The target is methylated-DNA--protein-cysteine methyltransferase from Alphaproteobacteria.

Target sequence: MPDVISVETPIGLLFARGSDAITHLGWTKKVKSSPNALLREAQRQIEAYFQGELKRFDLPLLPQGTSFQCQIWQHLKSIPYGNTVSYGALGATLSTSARAIGGACGANPIPLLIPCHRIVGQDGHLTGYSGGNGLQTKKQLLLLEKRYLNNSRSAPTQ

Starting nanobody, numbered sequentially along the chain: DVQLVESGGGSVQAGGSLRLSCAASGKTFNLKVMGWFRQAPGKEREGVAAGLVLFPNTYYADSVKGRFTVSLDNAENTVYLQMNSLKPEDTALYYCAARNTYIGSRLRPESYDYWGQGTQVTVSS

In silico complex, binder last:
Amino acid sequence: MPDVISVETPIGLLFARGSDAITHLGWTKKVKSSPNALLREAQRQIEAYFQGELKRFDLPLLPQGTSFQCQIWQHLKSIPYGNTVSYGALGATLSTSARAIGGACGANPIPLLIPCHRIVGQDGHLTGYSGGNGLQTKKQLLLLEKRYLNNSRSAPTQ
Amino acid sequence: DVQLVESGGGSVQAGGSLRLSCAASGKTFNLKVMGWFRQAPGKEREGVAAGLVLFPNTYYADSVKGRFTVSLDNAENTVYLQMNSLKPEDTALYYCAARNTYIGSRLRPESYDYWGQGTQVTVSS
């Protein structure tokens, strides 16, 4: 049975799954708890993130996807807290279309920890988000990060 | 280091409406939750409604759902309580409360760090 924890957050009740690495994060209606040490640490970091105290997640992630999807998700992980990158700019970097980038973002199996909310349309326009309440959740995450960007109280770097 | 000042209380006939406001001042940067509590004579303080700073989430006691609406103005650090269809049992001293964490119950008084002096709401039958 895969281990799972749920975490109450301002963007809803989240679940996280994993054993040696986090493989899934999503939204759930029911509290689930089959914890392990990794998932308890993930809960602590998610809680610290929403408090404005953590600006970089330090958790092992193992998202399942195509080679193309994994390449995109790896680039998303490098977008710093409080910053955004456009679909077009990332597309140019990876020699692909903005539409293809958007598709991979929508397929992100570990939202929040792989920060697909930090990729936006031209001029910062918000276009899609598959988690929580869609674009509202994306807007909320970006507003949180904007508020705490200049707060120097972050988790220790690795 | 956070001060909360309530206003808008008063007397009203049953079925009427009142709007409470609560302005936060001082070290408000880290506020995460603002809410309303009430205490009737001879009763314990109870949660009424709460809202999250930076997020649209709202929470209500069952006794007020559909009649009361909480809202926040994040730019002015002000929380409002619109009270409609008021009943004599809504008569109480209403307190504004706030805290620096999203974690924990939204409607339990022991979860809050900062409190106003309260504003009286009296509903006549």

Every structure here is computed, as is every verdict on whether a change helps, hurts or preserves binding, and none is measured.

Where does the L31V, R99K, Y102F variant fall in the predictions: stronger binder, weaker binder or no change?

Result: Stronger predicted binder. In the nanobody's CDR3, Phe102 keeps the tyrosine's contacts with target Pro10 and Phe50 and its backbone hydrogen bond to target Gln51, and now also rests against Gln51. The binder's Asn100 gains a backbone hydrogen bond to that glutamine too.

Binder positions 31 and 99 have no lasting hold on the target before or after. A ring without a hydroxyl may suit the nonpolar patch better, though the substitutions were not tried separately. All three carry forward into the parent, the best design so far.

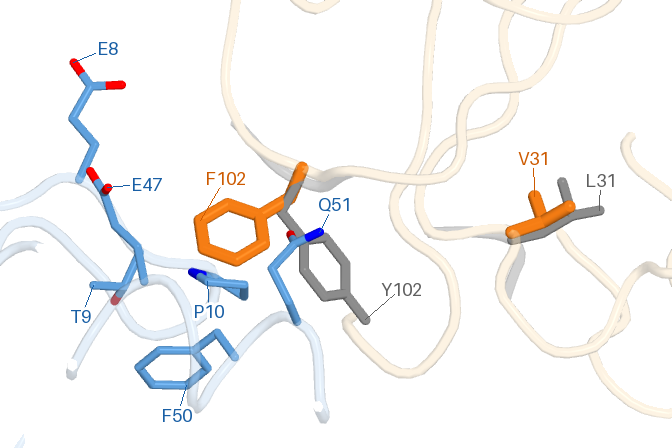
Y102F and L31V are shown with target Pro10, Phe50 and Gln51, with old side chains gray, new ones orange and target residues blue. These views use one predicted model apiece and draw its polar contacts as dashes; the description keeps to bonds found in a majority of the models.

Is the P56E, R106I variant predicted to be a poorer binder than the parent?

Result: Yes, a much poorer one. In CDR2, Pro56 lay against target Gln140, whereas Glu56 hydrogen bonds to target Gln136. In CDR3, isoleucine cannot replace Arg106's salt bridge to target Glu8.

The binder's Leu54 also loses target Leu144, and its Phe55 loses target Ile11 and Phe50. Removing the rigid proline may unsettle this hydrophobic loop, but either substitution could contribute. The parent stays.

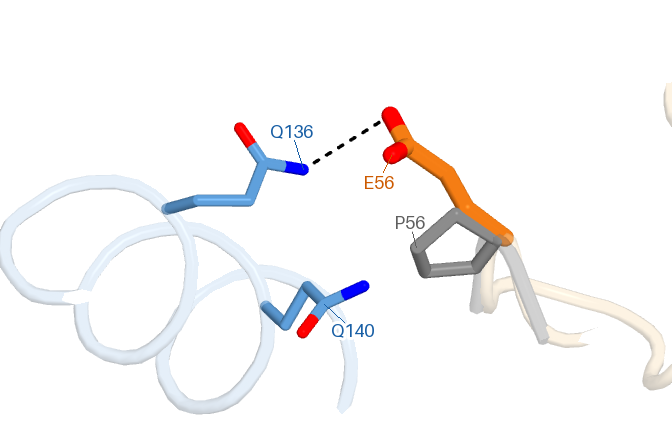
P56E is shown with target Gln136 and Gln140.

What is the net effect on predicted binding of K32T, F55I and F102L?

Result: A large net loss. The variant cannot be placed reliably on the target, so only the parent's contacts offer clues. There, Lys32 in CDR1 hydrogen bonds to target Tyr148 and the backbone of target Gln51, while the binder's Phe55 and Phe102 both meet target Pro10 and Phe50. Smaller, branched side chains probably cover less of that surface. The substitutions are dropped.

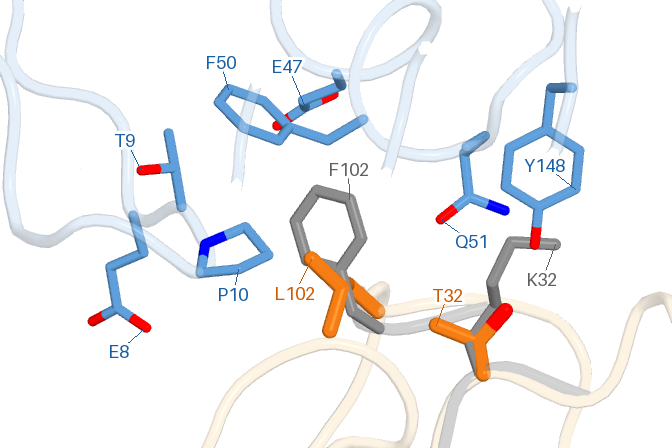
F102L and K32T are laid onto the parent's pose, with target Pro10, Phe50, Gln51 and Tyr148.

Is the N57S, F102M variant expected to bind more or less avidly than the parent?

Result: Far less avidly, and the prediction offers no dependable binding arrangement. The parent's Asn57, in CDR2, hydrogen bonds to the backbone of target Pro10, and serine may be too short to reach. Methionine at binder position 102 is hydrophobic but lacks the flat face that lay against target Pro10 and Phe50. Neither is kept.

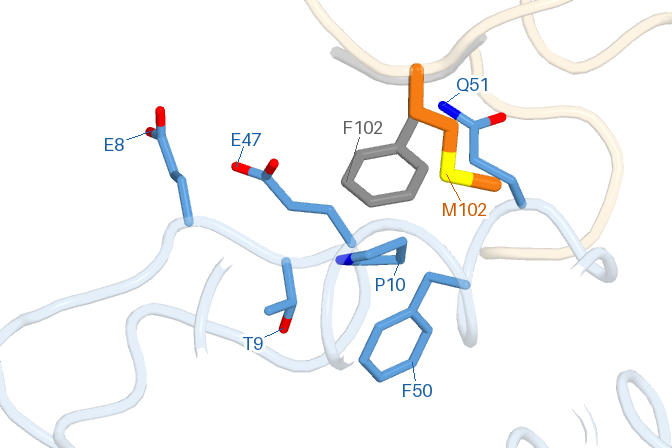
F102M is shown with target Pro10, Phe50 and Gln51.

Does the P56L, N57G, F102S variant show enhanced predicted affinity over the parent?

Result: No, sharply diminished. Its position on the target is uncertain. Replacing the binder's Pro56 and Asn57 with leucine and glycine probably loosens CDR2, and it removes the amide that can bond to target Pro10. Ser102 offers little to cover target Pro10 and Phe50. The parent is unchanged.

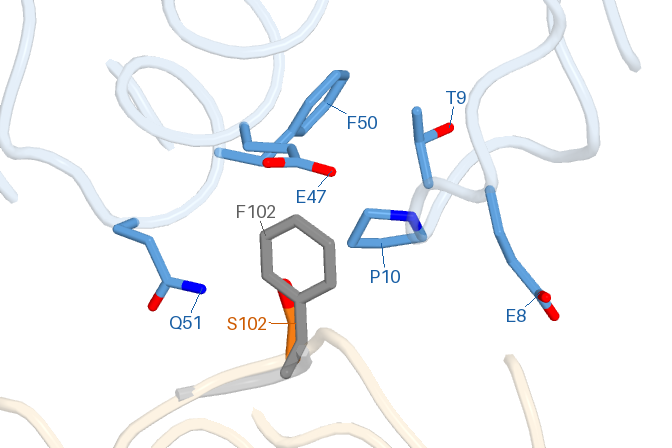
F102S is shown with target Pro10, Phe50 and Gln51.

Is I103F predicted to give a stronger binder, a weaker binder or no change?

Result: Stronger predicted binder. Ile103 in CDR3 leaned only on target Glu47. Phe103 spreads across Glu47, Phe50 and Gln51 on the same target helix, while the binder's Phe102 gives up its packing against Gln51.

This substitution stands alone, so it earns the credit. A broad ring probably covers the helix better, since even glutamate and glutamine have nonpolar stems to lean on. It joins the parent.

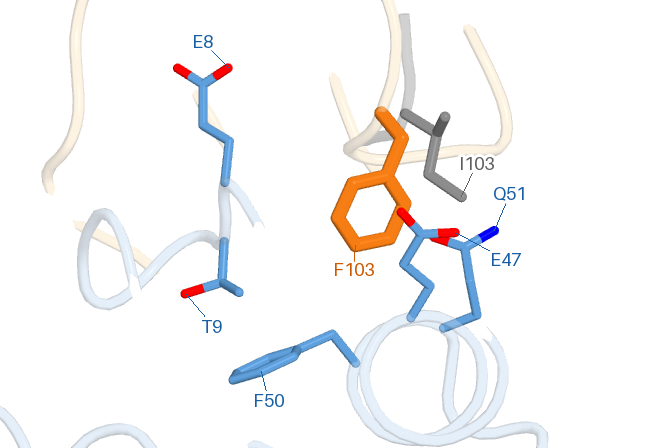
I103F is shown with target Glu47, Phe50 and Gln51.

Do L54H, N57S and F103S make a poorer predicted binder than the parent?

Result: Yes, far poorer, with no trustworthy model of the complex. The parent's Leu54 sits against target Leu144 and Arg147, where a more polar histidine may fit badly. The variant also shortens binder residue 57 and strips away the Phe103 ring. The blame cannot be divided, and the parent stands.

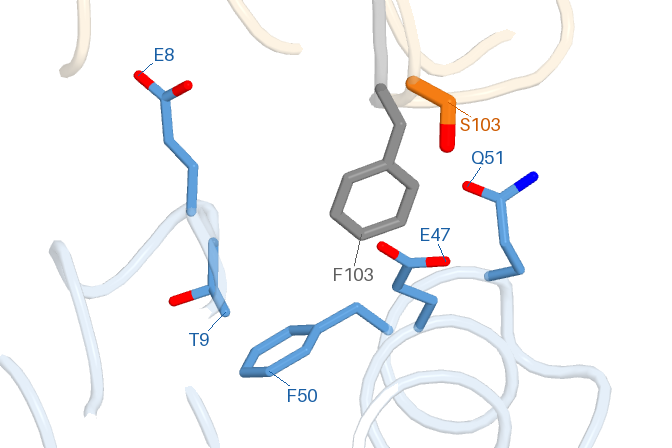
F103S is laid onto the parent's pose, with target Glu47, Phe50 and Gln51.

What net effect are F29L and D113N predicted to have on binding?

Result: A net gain. In CDR1, Phe29 lay against target Arg147, Tyr148 and Asn151, with a backbone hydrogen bond to Arg147. Leu29 still covers Arg147 and Tyr148, but its backbone bonds to Tyr148, and the binder's Thr28 takes over the bond to Arg147. The smaller side chain may let the loop settle more closely.

Position 113 in CDR3 has no persistent target contact, though removing its charge could matter indirectly. The gain comes despite the binder losing Lys32's bond to the target Gln51 backbone and Arg106's salt bridge to target Glu8. Both substitutions enter the parent.

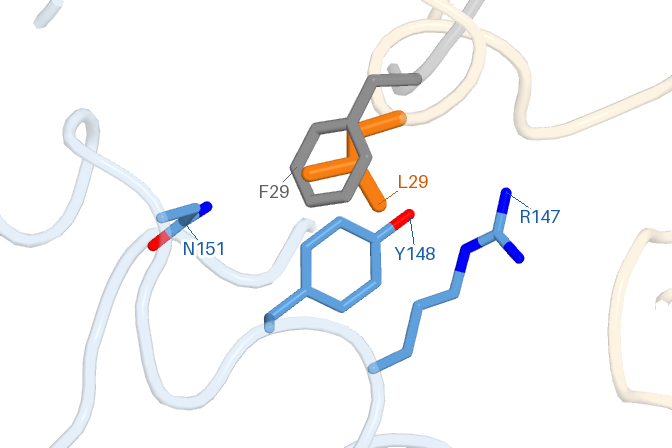
F29L is shown with target Arg147, Tyr148 and Asn151.

Should the N30L variant bind more or less avidly than the parent, according to the prediction?

Result: About equally avidly. Asn30 in CDR1 only grazes target Arg153, and Leu30 finds no regular partner. A hydrophobic side chain probably adds little when it has nothing to bury itself against. The parent keeps Asn30.

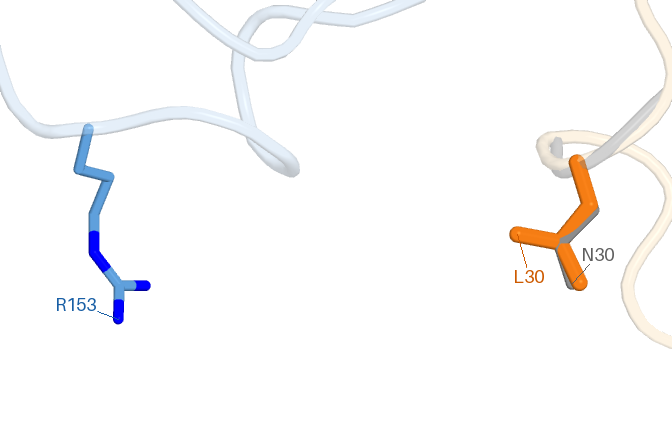
N30L is shown with target Arg153.

Does F103Y enhance predicted affinity over the parent?

Result: No, it diminishes it. Like the current parent's Phe103, Tyr103 rests on target Glu47 and Gln51, and it adds a hydrogen bond to the Glu47 backbone. The contacts alone do not explain the loss. Perhaps drawing the hydroxyl out of water costs more than the bond repays. Phe103 stays.

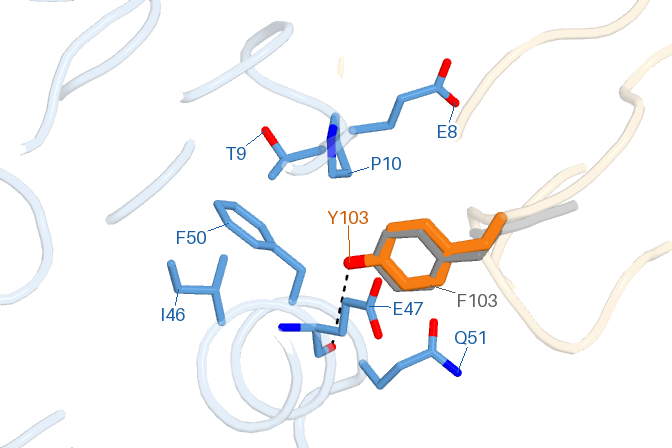
F103Y is shown with target Glu47, Phe50 and Gln51.

Which predicted bin takes the P56T, T101S variant: stronger, weaker or no change?

Result: Essentially no change. Thr56 merely brushes target Gln136 and Gln140, where the proline sat against Gln140. In CDR3, Ser101 loses the threonine's hydrogen bond to target Gln51, while the binder's Phe103 picks up target Pro10.

Either the lost contacts are minor or the new one offsets them. Proline is evidently not indispensable at binder position 56, but the parent is retained.

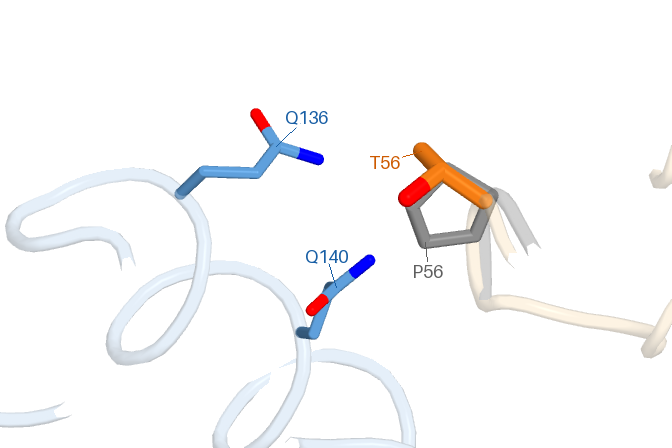
P56T is shown with target Gln136 and Gln140.

Is the L29A, V31P, L52A variant a poorer predicted binder than the parent?

Result: Yes, much poorer. In CDR1, Ala29 no longer holds target Arg147 and Tyr148, Pro31 loses the valine's faint touch on them, and Thr28's bond to Arg147 disappears. In CDR2, Ala52 loses the leucine's contact with target Pro10.

Elsewhere, the binder's Asn57 settles against target Pro10, its Asn77 bonds to target Arg147, and its Arg106 regains target Glu8. These apparently cannot make up for the trimmed leucines and a proline that may distort CDR1. The variant is set aside.

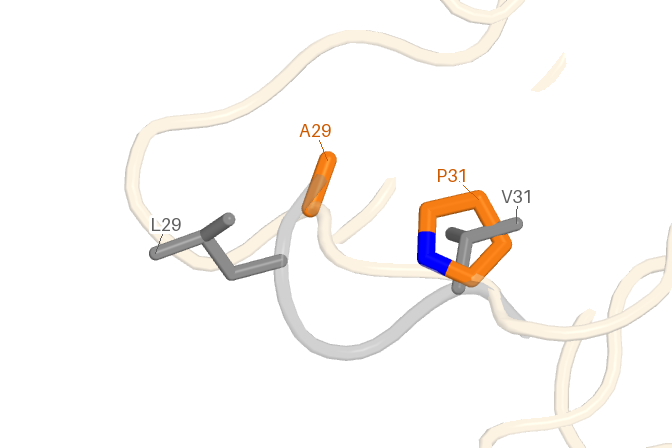
L29A and V31P are shown with the old binder laid onto the new pose and no target residue close enough to draw.

Taken together, what do F55Y and N57S do to predicted binding?

Result: A large net loss, with no convincing placement on the target. The parent's Phe55 nestles among target Pro10, Ile11, Phe50, Gln140 and Leu144, a mostly nonpolar pocket that may have no room or partner for a hydroxyl. Ser57 again puts the bond to target Pro10 at risk, so tyrosine cannot be singled out. Both are discarded.

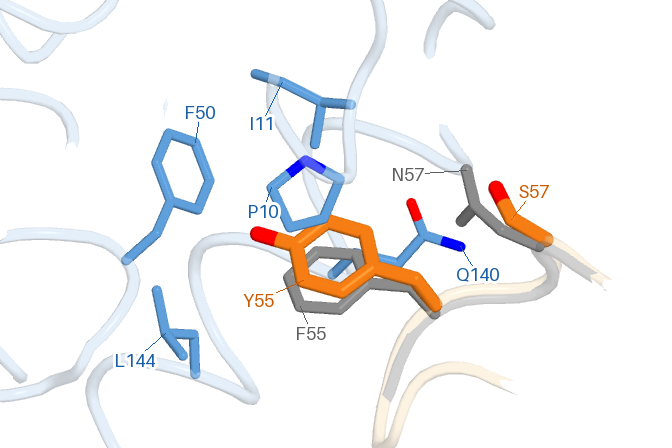
F55Y and N57S are laid onto the parent's pose, with target Pro10, Ile11, Phe50, Gln140 and Leu144.

Is the L54M, F55H, F103L variant predicted to bind more or less avidly than the parent?

Result: Far less avidly, and its binding geometry is unresolved. His55 would bring a smaller, more polar ring to the pocket around target Ile11 and Phe50. Met54 is more flexible than the leucine beside target Leu144, and Leu103 probably covers target Glu47 and Gln51 less fully. The parent remains.

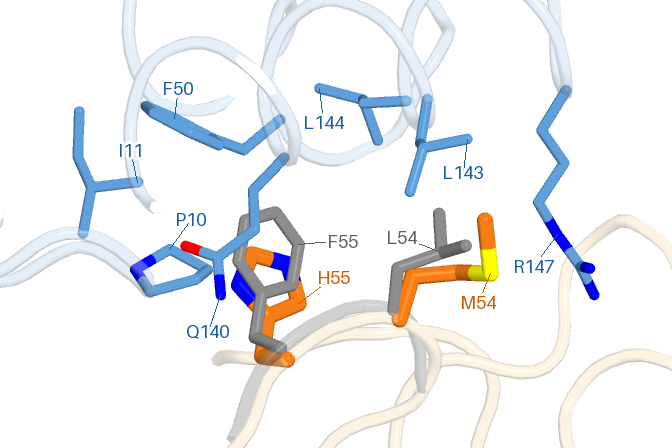
F55H and L54M are laid onto the parent's pose, with target Pro10, Ile11, Phe50, Leu144 and Arg147.

Do V53D, N100G and F103H give enhanced predicted affinity over the parent?

Result: No, greatly diminished. In CDR2, Asp53 forms a salt bridge with target Arg147, which the valine only skimmed. In CDR3, Gly100 loses the backbone hydrogen bond to target Gln51, and His103 keeps target Glu47 but lets go of Gln51.

The binder's Thr28 also loses its bond to target Arg147, and its Leu29 comes away from target Tyr148. The new salt bridge may compete with CDR1 for the arginine, though no substitution is isolated. None is adopted.

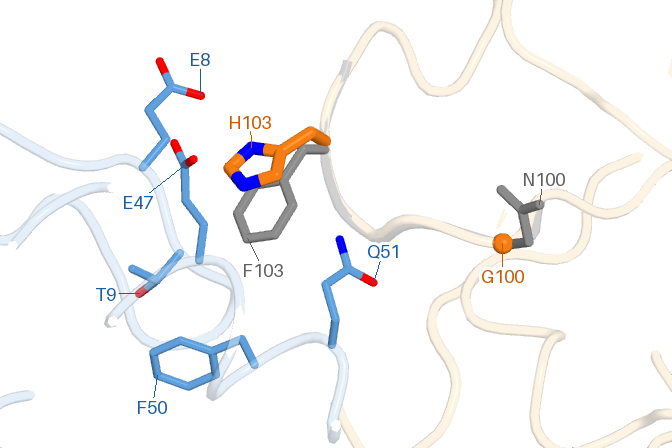
F103H and N100G are shown with target Glu47, Phe50 and Gln51.

The best design overall carries F29L, L31V, R99K, Y102F, I103F and D113N. It is predicted to bind far better than the starting nanobody, with a confidently modelled interface.

Final sequence: DVQLVESGGGSVQAGGSLRLSCAASGKTLNVKVMGWFRQAPGKEREGVAAGLVLFPNTYYADSVKGRFTVSLDNAENTVYLQMNSLKPEDTALYYCAAKNTFFGSRLRPESYNYWGQGTQVTVSS

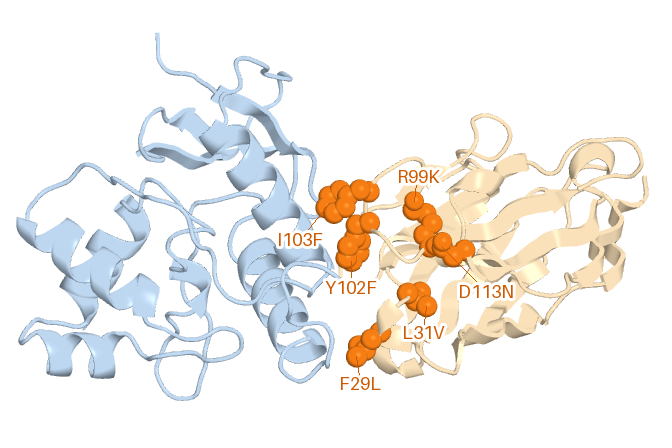
The final complex shows the target in pale blue and the binder in pale orange, with side chains that differ from the start as orange spheres.

The predictions favor a binder that covers the target's Pro10 and Phe50 patch with hydrophobic side chains. Binder Phe55 and Phe102 do this, with Leu52 against target Pro10 and Leu54 against target Leu144 and Arg147. The clearest evidence is at binder position 103, where phenylalanine beats both isoleucine and tyrosine over target Glu47 and Gln51. In CDR1, the favored design has Leu29 against target Arg147 and Tyr148, and Lys32 against target Gln51 and Tyr148.

The favored hydrogen bonds mostly involve backbone atoms: binder Thr28 and Leu29 to target Arg147 and Tyr148, binder Asn100 and Phe102 to target Gln51, and binder Asn57 to target Pro10. Every variant that replaces Asn57 or Phe55, or removes the ring at 102, fares badly, although each carries other substitutions too. Binder positions 30, 56 and 101 tolerate some change, and the salt bridge to target Glu8 appears dispensable.

Above all, the predictions argue against shrinking the central hydrophobic side chains or making them polar, and against trading established packing for a new hydrogen bond or salt bridge.